Side-chain replacements in a minibinder against a Limnohabitans recombinase-domain protein

The starting design was a helical minibinder of 66 residues, modelled with its second and third helices lying against a mostly helical surface of the target, a resolvase/invertase-type recombinase catalytic domain-containing protein from unclassified Limnohabitans. All structures and changes in binding were computed, not measured.

Target sequence: MRVAIYTRESHLKPSNDQLIAMRQVALQSGDSVVATFSDTGDQCLNPRESMTGLESLMKMSEKRTFVKVMVWDISIFGNSLDDLVRLMHSLHSYGVDVLFQNQGMDTSNPEGPTVLKFVDAMTHYQKTLIAAKIRAGQQRALERGVKLGRPTNMNASVRIAIRMLHAKGLGKKKIAKELRVGVGTVTASL

Starting binder sequence: LSERERRELEDRREPNPGEREVLGYYEKIVKSPRITPALKELARRYVRRAFKDAPKRVRRKVEEIS

Structure prediction before any mutation:
């Protein structure tokens, strides 16, 4: 089977030791290592004129240059758990499996489809959370009397005051008197 | 509805379809005899983080599965 190895400098295991260990695993499995990709832990010091090893890995995975990626430990794959989920989702869409050697996780195993469906569901859920936060921010602005694209703090302040007084139990007539606005304005702001 | 009343209603709501899909696959992972304890623990941490701001009833479902 044609495989790639991804390494990343790590305090737990040096990048070269990861490579040596995974080449031995591939040899024992009869797999052919056709590509290797590496990153350092200190990406901010590298010139920005070239792609990172992870970016190159993903591009060559999309071309199906190999059918499995070998990674020593799940913690080096991406920069966060959200990043890990996105990368696994992308590899799955290319039809490329991933092995995390230290976790004993291989997406080609019988449990692989369940893990990948969980990854897909989490990806979709995170997108809906972002959309819901945007809608909630817009709703809070409307409740304070702030219109998107029509900024006037006077109108927003009056609407907020009307709603605060109404929440305290004041009738519409008394609210109108206290704020010196028309009763119709009070009703419309509720 | 007051702010307090809205919060109480939200705290009692059942999981929505997206939440149910995640929880369904999460439960399959946790209950699988073929999935390693290390991978199960990673899934637990991720789900707990992703649902940390979810309504109280939904967060209870996460803990029941965990």
């Amino acid at each position: 089977m044609r495989v790639a190895i991804y390494t990343r400098e790590s305090h737990l295991k040096p990048s070269n030791d990861q490579l040596i260990a995974m080449r031995q695993v591939a040899l024992q499995s009869g797999d052919s290592v056709v590509a290797t990709f590496s990153d350092t832990g200190d990406q901010c010091l590298n010139p920005r004129e070239s792609m990172t090893g992870l970016e190159s890995l993903m591009k060559m995975s999309e071309k199906r240059t190999f059918v499995k990626v070998m990674v020593w430990d799940i913690s080096i794959f991406g920069n966060s758990l959200d990043d890990l989920v996105r990368l696994m989702h992308s590899l799955h869409s290319y039809g490329v499996d991933v092995l995390f050697q230290n976790q004993g996780m291989d997406t080609s195993n019988p449990e692989g489809p369940t893990v990948l469906k969980f990854v897909d569901a989490m990806t979709h859920y995170q997108k809906t959370l972002i959309a819901a936060k945007i809608r909630a921010g817009q709703q809070r602005a409307l409740e304070r009397g702030v219109k998107l694209g029509r900024p006037t703090n006077m109108n927003a302040s009056v609407r907020i005051a009307i709603r605060m007084l109404h929440a305290k139990g004041l009738g519409k007539k008394k609210i109108a008197k206290e704020l010196r606005v028309g009763v119709g304005t009070v009703t419309a702001s509720l | 509805l007051s702010e307090r009343e809205r919060r109480e209603l939200e705290d009692r709501r059942e999981p929505n379809p997206g939440e149910r899909e995640v929880l369904g696959y999460y439960e399959k992972i946790v209950k699988s005899p073929r999935i390693t304890p290390a991978l199960k623990e990673l899934a637990r941490r991720y789900v707990r983080r992703a649902f940390k701001d979810a309504p109280k009833r939904v967060r209870r479902k996460v803990e029941e599965i965990s």

On binder helix 2, Val22, Tyr25, Tyr26 and Ile29 followed the target helix bearing Phe118, Ala121, Met122 and Tyr125. On binder helix 3, Ala43 and Val47 also met target Phe118, while Leu39, Leu42 and Tyr46 reached target Met105, Ile74 and Leu81, respectively. Binder Arg49 formed a salt bridge with target Asp82. Each mutant was made from the best design so far, called the current lead, and compared with it.

The first mutant combined L42I and K61E. Binder Leu42 had rested against target Ile74, while Lys61 in helix 4 had no lasting target contact. The pair likely made a tighter binder than the start, and it became the current lead. Ile42 still met target Ile74, and Glu61 stayed off the interface. Isoleucine's branching may have suited this nonpolar spot, but the contacts did not explain the gain.

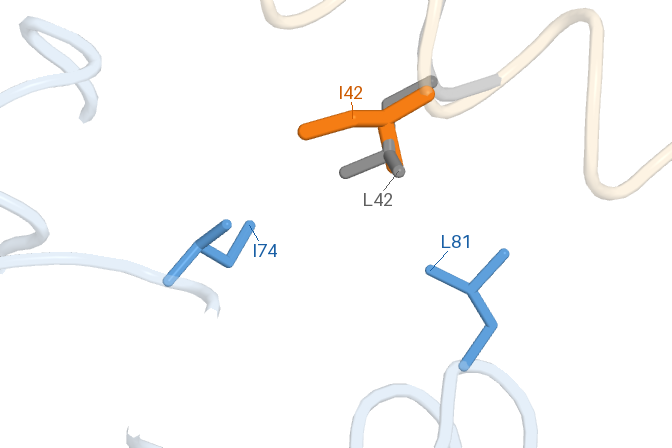
L42I beside target Ile74 and Leu81, with the old side chain in gray, the new one in orange and target residues in blue. Each close-up shows one of several predicted models, with close polar atoms joined by dashes; some don't hold up in repeat predictions, and the text doesn't count them.

I42Q and R49E both altered helix 3, where Ile42 touched target Ile74 and Arg49, in this lead, only grazed target Leu81. Benchmarked against the current lead, the mutant ranked far lower for predicted binding. Gln42 lay against target Gly104, Glu49 found no partner, and binder Tyr46 lost its hydrogen bond to target Asp82. A polar amide in a nonpolar site and an acid near Asp82 could each have contributed.

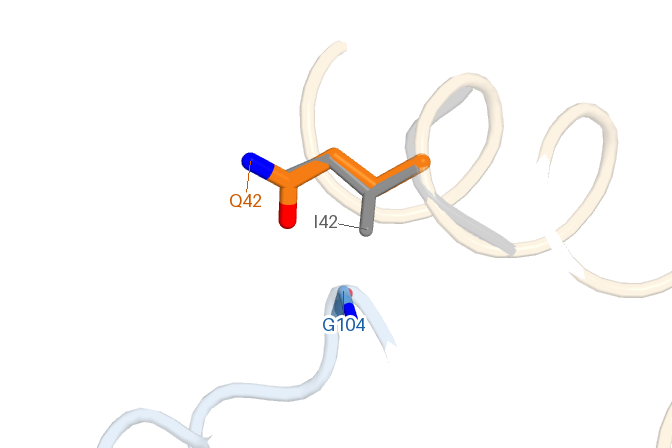
I42Q with target Gly104, the old binder laid onto the new pose.

R34K changed a loop residue that brushed target Pro110 and Glu111, and its partner A50G changed a helix 3 residue that brushed target Met122, Tyr125, Gln126 and Leu129. With both made, the binder was expected to bind far worse. It could not be placed reliably on the target, leaving no contacts to interpret. Glycine may have destabilized the helix, although neither replacement was tried alone.

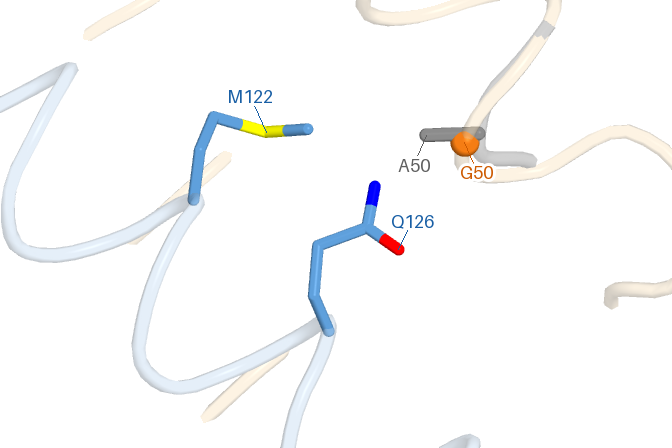
A50G with target Met122 and Gln126, the mutant laid onto the earlier design's pose.

G18Q and E19R sat side by side in helix 2. Gly18 had made no steady contact, and Glu19 had leaned on target Tyr125. The prediction was a much looser binder than the current lead. Gln18 reached target His124, Tyr125 and Thr128, and Arg19 stayed on Tyr125, while binder Tyr46 lost its packing against target Asp82. These contacts did not account for so large a drop.

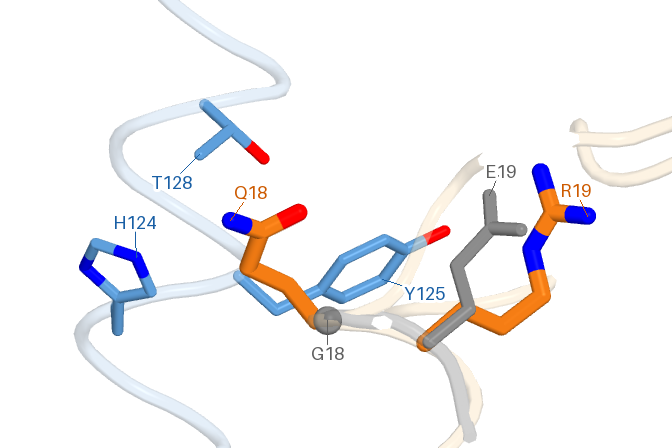
G18Q and E19R with target His124, Tyr125 and Thr128.

G18Q was also paired with T36P, in the loop before helix 3, where Thr36 had hydrogen-bonded to the backbone of target Gln103. This mutant ranked higher for predicted binding and became the current lead. Gln18 hydrogen-bonded to target His124 and Thr128, Pro36 settled against target Gln103 and Met105, and binder Leu39 gained target Ile74 and Gln103. The new bonds, a stiffer loop or both may have helped. Since Gln18 was accommodated here, the charge reversal E19R was the likelier cause of the preceding loss.

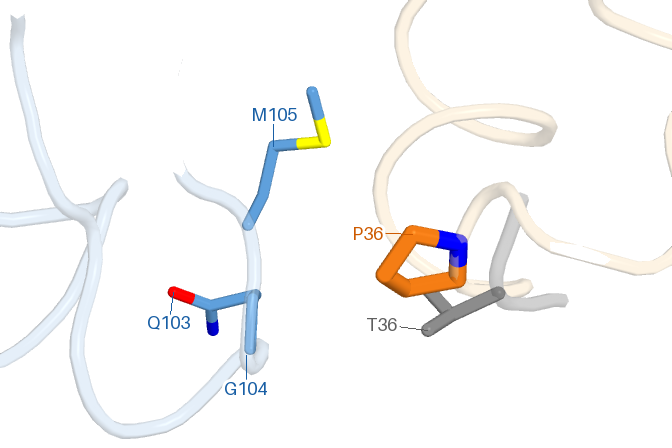
T36P with target Gln103, Gly104 and Met105.

P15L replaced a loop proline away from the interface, and I42Q again replaced the side chain on target Ile74. Together they were predicted to make binding far worse. Leu15 made no lasting contact, and Gln42 only skimmed target Ser80 and Leu81. Contacts shifted elsewhere too, with binder Ala43 leaving target Phe118 and binder Tyr46 leaving target Val85. Both Gln42 mutants had fared badly, suggesting that this position needed a nonpolar side chain.

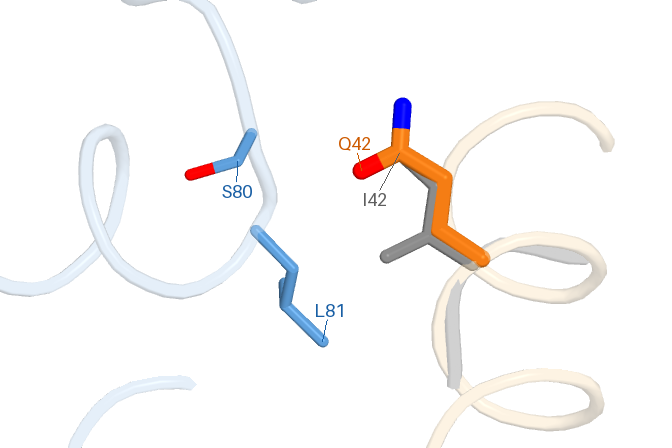
I42Q with target Ser80 and Leu81, the old binder laid onto the new pose.

The next mutant carried P36Q and Y46N. Pro36 had touched target Gln103 and Met105. Tyr46 had lain against target Leu81, Asp82, Val85 and Met122, with hydrogen bonds to Asp82 and Gln126. The pair likely made the binder much looser than the current lead. Gln36 had no steady partner, Asn46 bonded to the backbone of target Asn102, and binder Leu39 and Ile42 both left target Ile74. Losing nonpolar surface at both sites plausibly unseated helix 3.

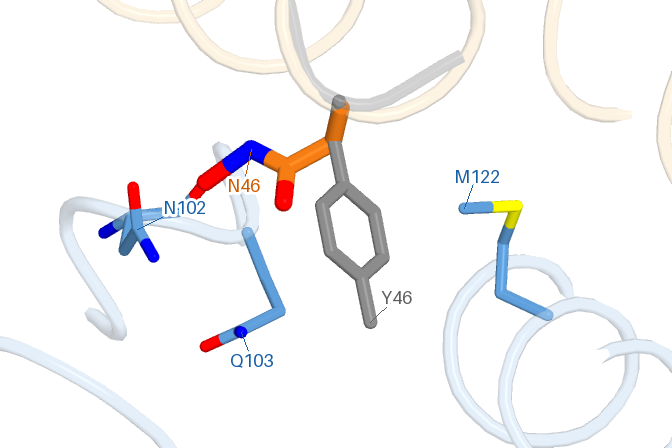
Y46N with target Asn102, Gln103 and Met122, the old binder laid onto the new pose.

Y46F removed the hydrogen-bonding hydroxyl of Tyr46, and F51Q removed a helix 3 ring that rested on target Tyr125. Against the current lead, the mutant ranked far lower for computed binding. Phe46 kept the tyrosine's neighbors without its hydrogen bonds, and Gln51 lost touch with the target. Either loss could have mattered, and a new salt bridge from binder Asp53 to target Lys133 evidently did not compensate.

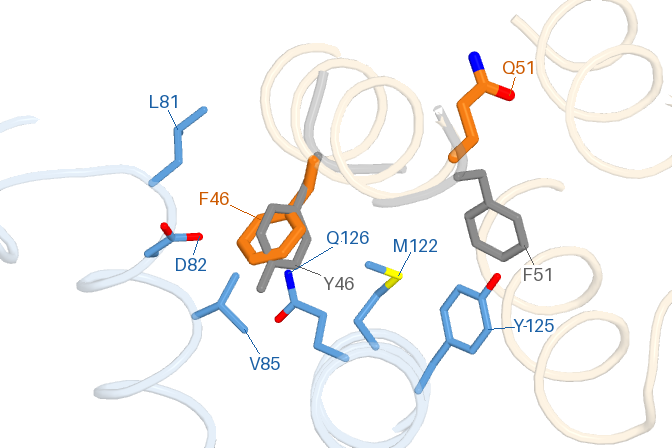
Y46F and F51Q with target Leu81, Asp82, Val85, Met122, Tyr125 and Gln126.

E3Y changed a helix 1 residue off the interface, and E19H changed the glutamate on target Tyr125. With both made, the binder was expected to bind about equally well, and the current lead was kept. Tyr3 made no steady contact, while His19 lay against target Tyr125 and hydrogen-bonded to it. Position 19 therefore seemed not to require a negative charge.

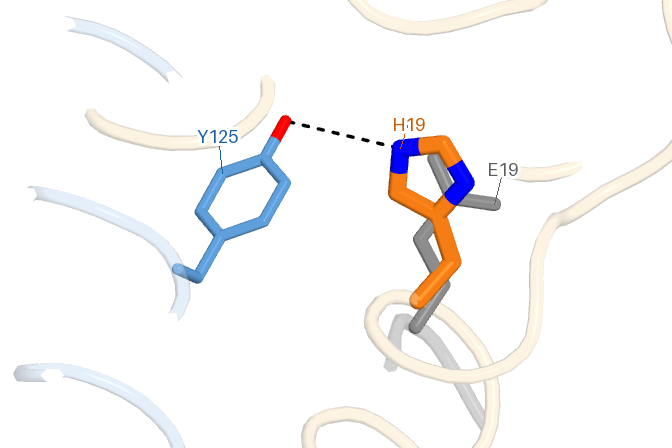
E19H with target Tyr125.

Y25F came with D53S. Tyr25 in helix 2 had covered target Lys117 and Phe118, and the loop residue Asp53 had just reached target Lys133. The binder was likely neither tighter nor looser, so the current lead stood. Phe25 kept the same partners, and Ser53 had none. The ring at position 25 apparently supplied the contact without needing its hydroxyl.

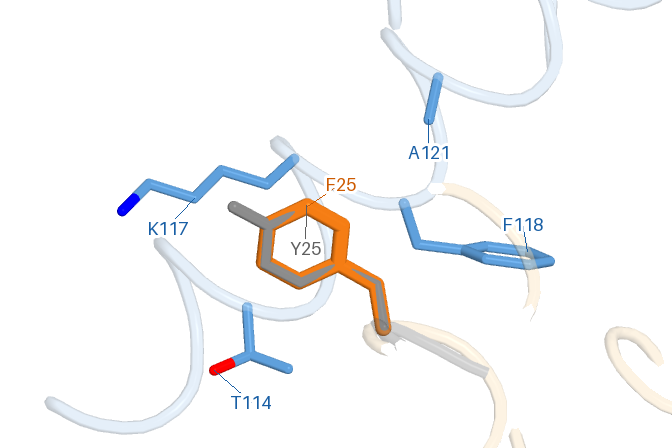
Y25F with target Thr114, Lys117, Phe118 and Ala121.

Y46F and R49M altered two binder residues that engaged target Asp82, Tyr46 by a hydrogen bond and Arg49 by a salt bridge. The mutant ranked below the current lead for predicted binding. Phe46 sat among target Leu81, Leu84, Val85 and Phe118, Met49 held no contact, and binder Leu39 slipped off target Ile74 and Gln103. Giving up both polar links to Asp82 was a plausible cause.

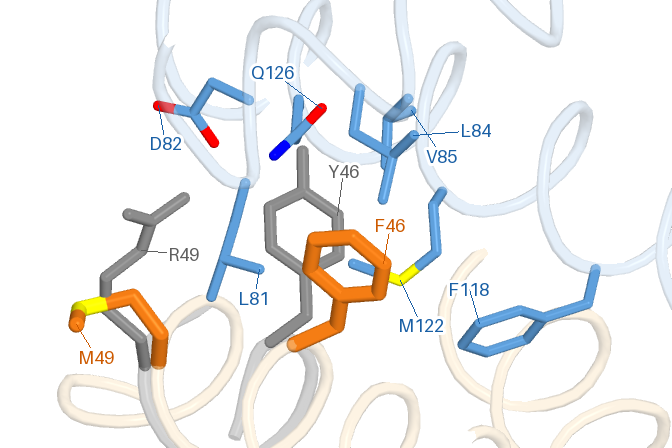
Y46F and R49M with target Leu81, Asp82, Leu84, Val85, Phe118, Met122 and Gln126.

E19A shortened the side chain on target Tyr125, while Y46E put an acid where tyrosine had spanned target Leu81, Asp82, Val85 and Met122. The resulting binder was predicted to bind far worse. Ala19 still touched Tyr125, but Glu46 retained only Leu81, and binder Gln18 lost its hydrogen bond to target Thr128. A carboxylate was probably ill suited to a nonpolar patch bordered by an aspartate.

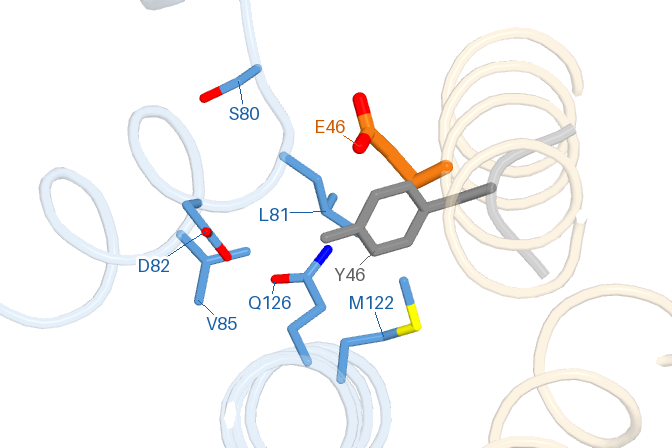
Y46E with target Ser80, Leu81, Asp82, Val85, Met122 and Gln126.

P36L and Y46M replaced the proline on target Gln103 and Met105 and the tyrosine on the patch around target Leu81. They likely made a far looser binder than the current lead. No dependable bound arrangement emerged, so the cause stayed uncertain. Both new side chains were nonpolar, which suggested that shape or rigidity also mattered at one or both sites.

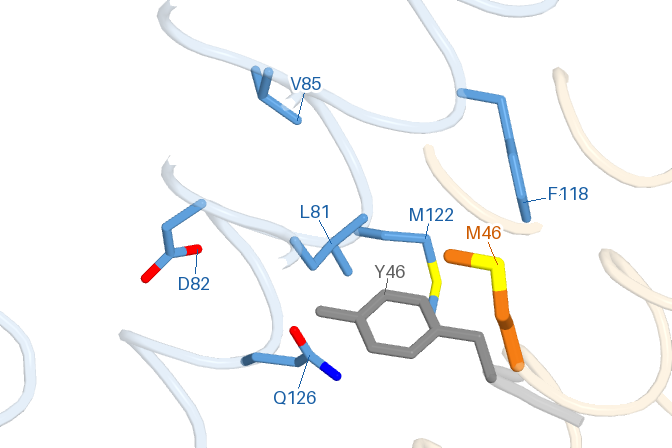
Y46M with target Leu81, Asp82, Val85, Phe118, Met122 and Gln126.

A43L and A50E enlarged two helix 3 alanines. Ala43 had sat on target Phe118, and Ala50 had lightly touched the target helix from Met122 to Leu129. Compared with the current lead, the mutant ranked lower for modelled binding. Leu43 stayed on Phe118, while Glu50 met target Met122 and hydrogen-bonded to Gln126 but came close to target Asp82. Repulsion between the acids, or crowding by the leucine, may have outweighed the new bond.

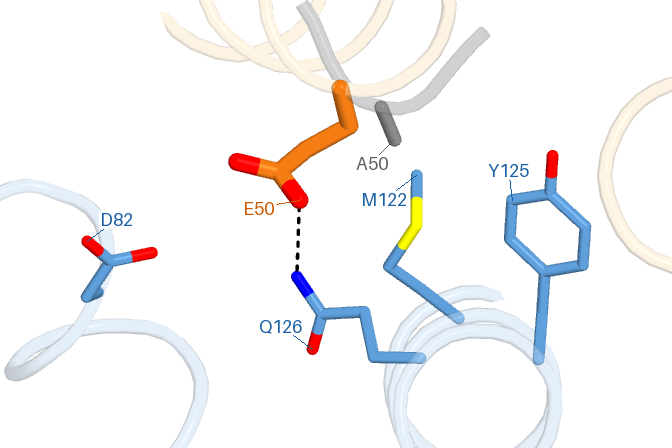
A50E with target Asp82, Met122, Tyr125 and Gln126.

I29M and I42R replaced the isoleucines that touched target Phe118 from helix 2 and target Ile74 from helix 3. With these made, binding was expected to be far worse. Met29 kept Phe118 and added target Val115. Arg42 bonded to the backbone of target Ile74 and lay along Leu81 and Leu84, but binder Leu39 left target Gln103 and Met105, and binder Tyr46 lost its bond to target Asp82. The long, charged arginine may have displaced helix 3, in keeping with the poor results for glutamine there.

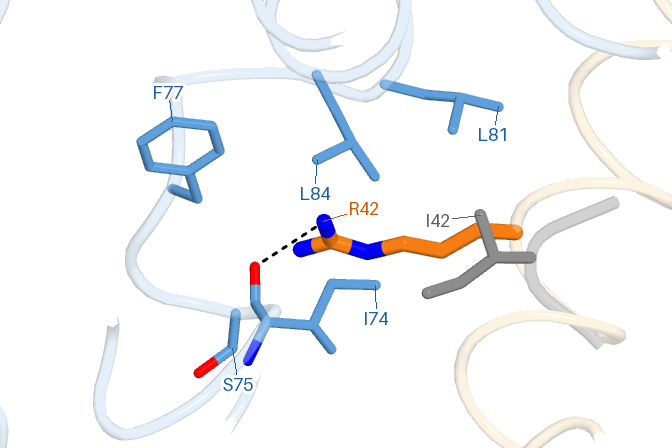
I42R with target Ile74, Ser75, Phe77, Leu81 and Leu84.

E14A changed a loop residue with no lasting contact, and Y46L replaced the tyrosine that covered target Leu81, Val85 and Met122 and bonded to Asp82 and Gln126. The pair likely made a tighter binder, and it became the current lead. Ala14 stayed off the target, and Leu46 touched only Leu81 and Val85. Target Tyr125 gained contact with binder Ala50 and a hydrogen bond from binder Glu19, though that bond had also appeared in poorer mutants. Compact leucine may have let helix 3 settle better than an aromatic ring or flexible methionine did, but every replacement at position 46 came with another change, so its share was not isolated.

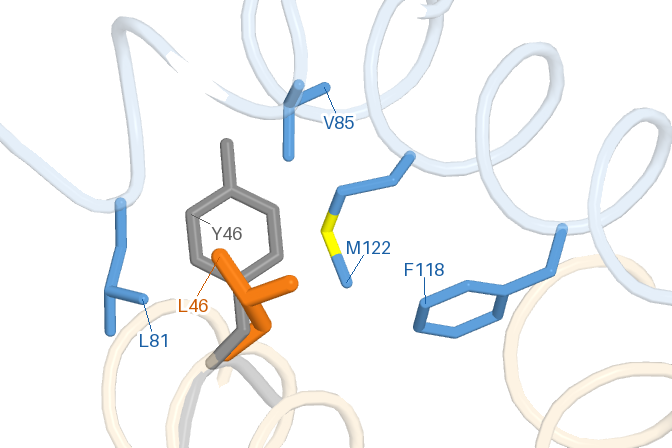
Y46L with target Leu81, Val85, Phe118 and Met122, the old binder laid onto the new pose.

That mutant was the best design overall, carrying E14A, G18Q, T36P, L42I, Y46L and K61E. It ranked far above the start for predicted binding, and its interface was modelled with confidence.

Final binder sequence: LSERERRELEDRRAPNPQEREVLGYYEKIVKSPRIPPALKEIARRLVRRAFKDAPKRVRREVEEIS

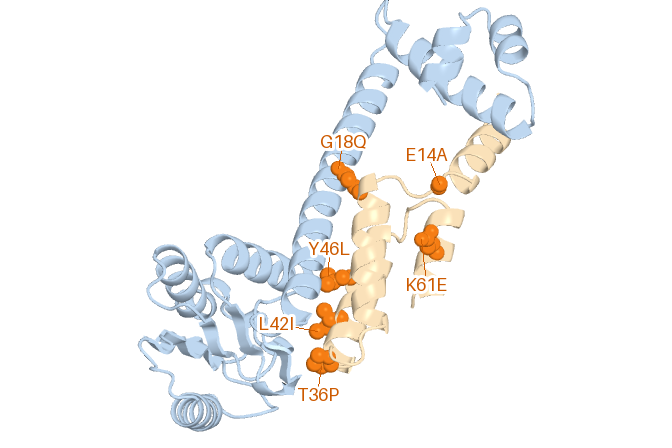
The whole final complex, with the target in pale blue, the binder in pale orange and the side chains that differ from the start as orange spheres.

The predictions favored a binder with a closely fitted nonpolar face. Binder Tyr25, Tyr26, Ile29, Ala43 and Val47 surrounded target Phe118, with phenylalanine serving about as well at position 25, and binder Val22, Ala50 and Phe51 covered the stretch from target Ala121 to Tyr125. Branched aliphatic side chains at binder positions 39, 42 and 46 suited target Met105, Ile74, Leu81 and Val85, with proline at 36 in the adjoining loop. Around this face, the best design placed Gln18 at target His124 and Thr128, Glu19 at target Tyr125, where histidine was also tolerated, and Arg49 at target Asp82. Hydrogen bonds from position 46 were dispensable.

With the caution that all replacements came in pairs, the predictions disfavored glutamine or arginine at binder position 42, asparagine or glutamate at 46, arginine at 19, and acids near target Asp82. Mutants with phenylalanine or methionine at 46, glycine at 50 or leucine at 43 also fared poorly, as did those that gave up Pro36, Arg49 or Phe51.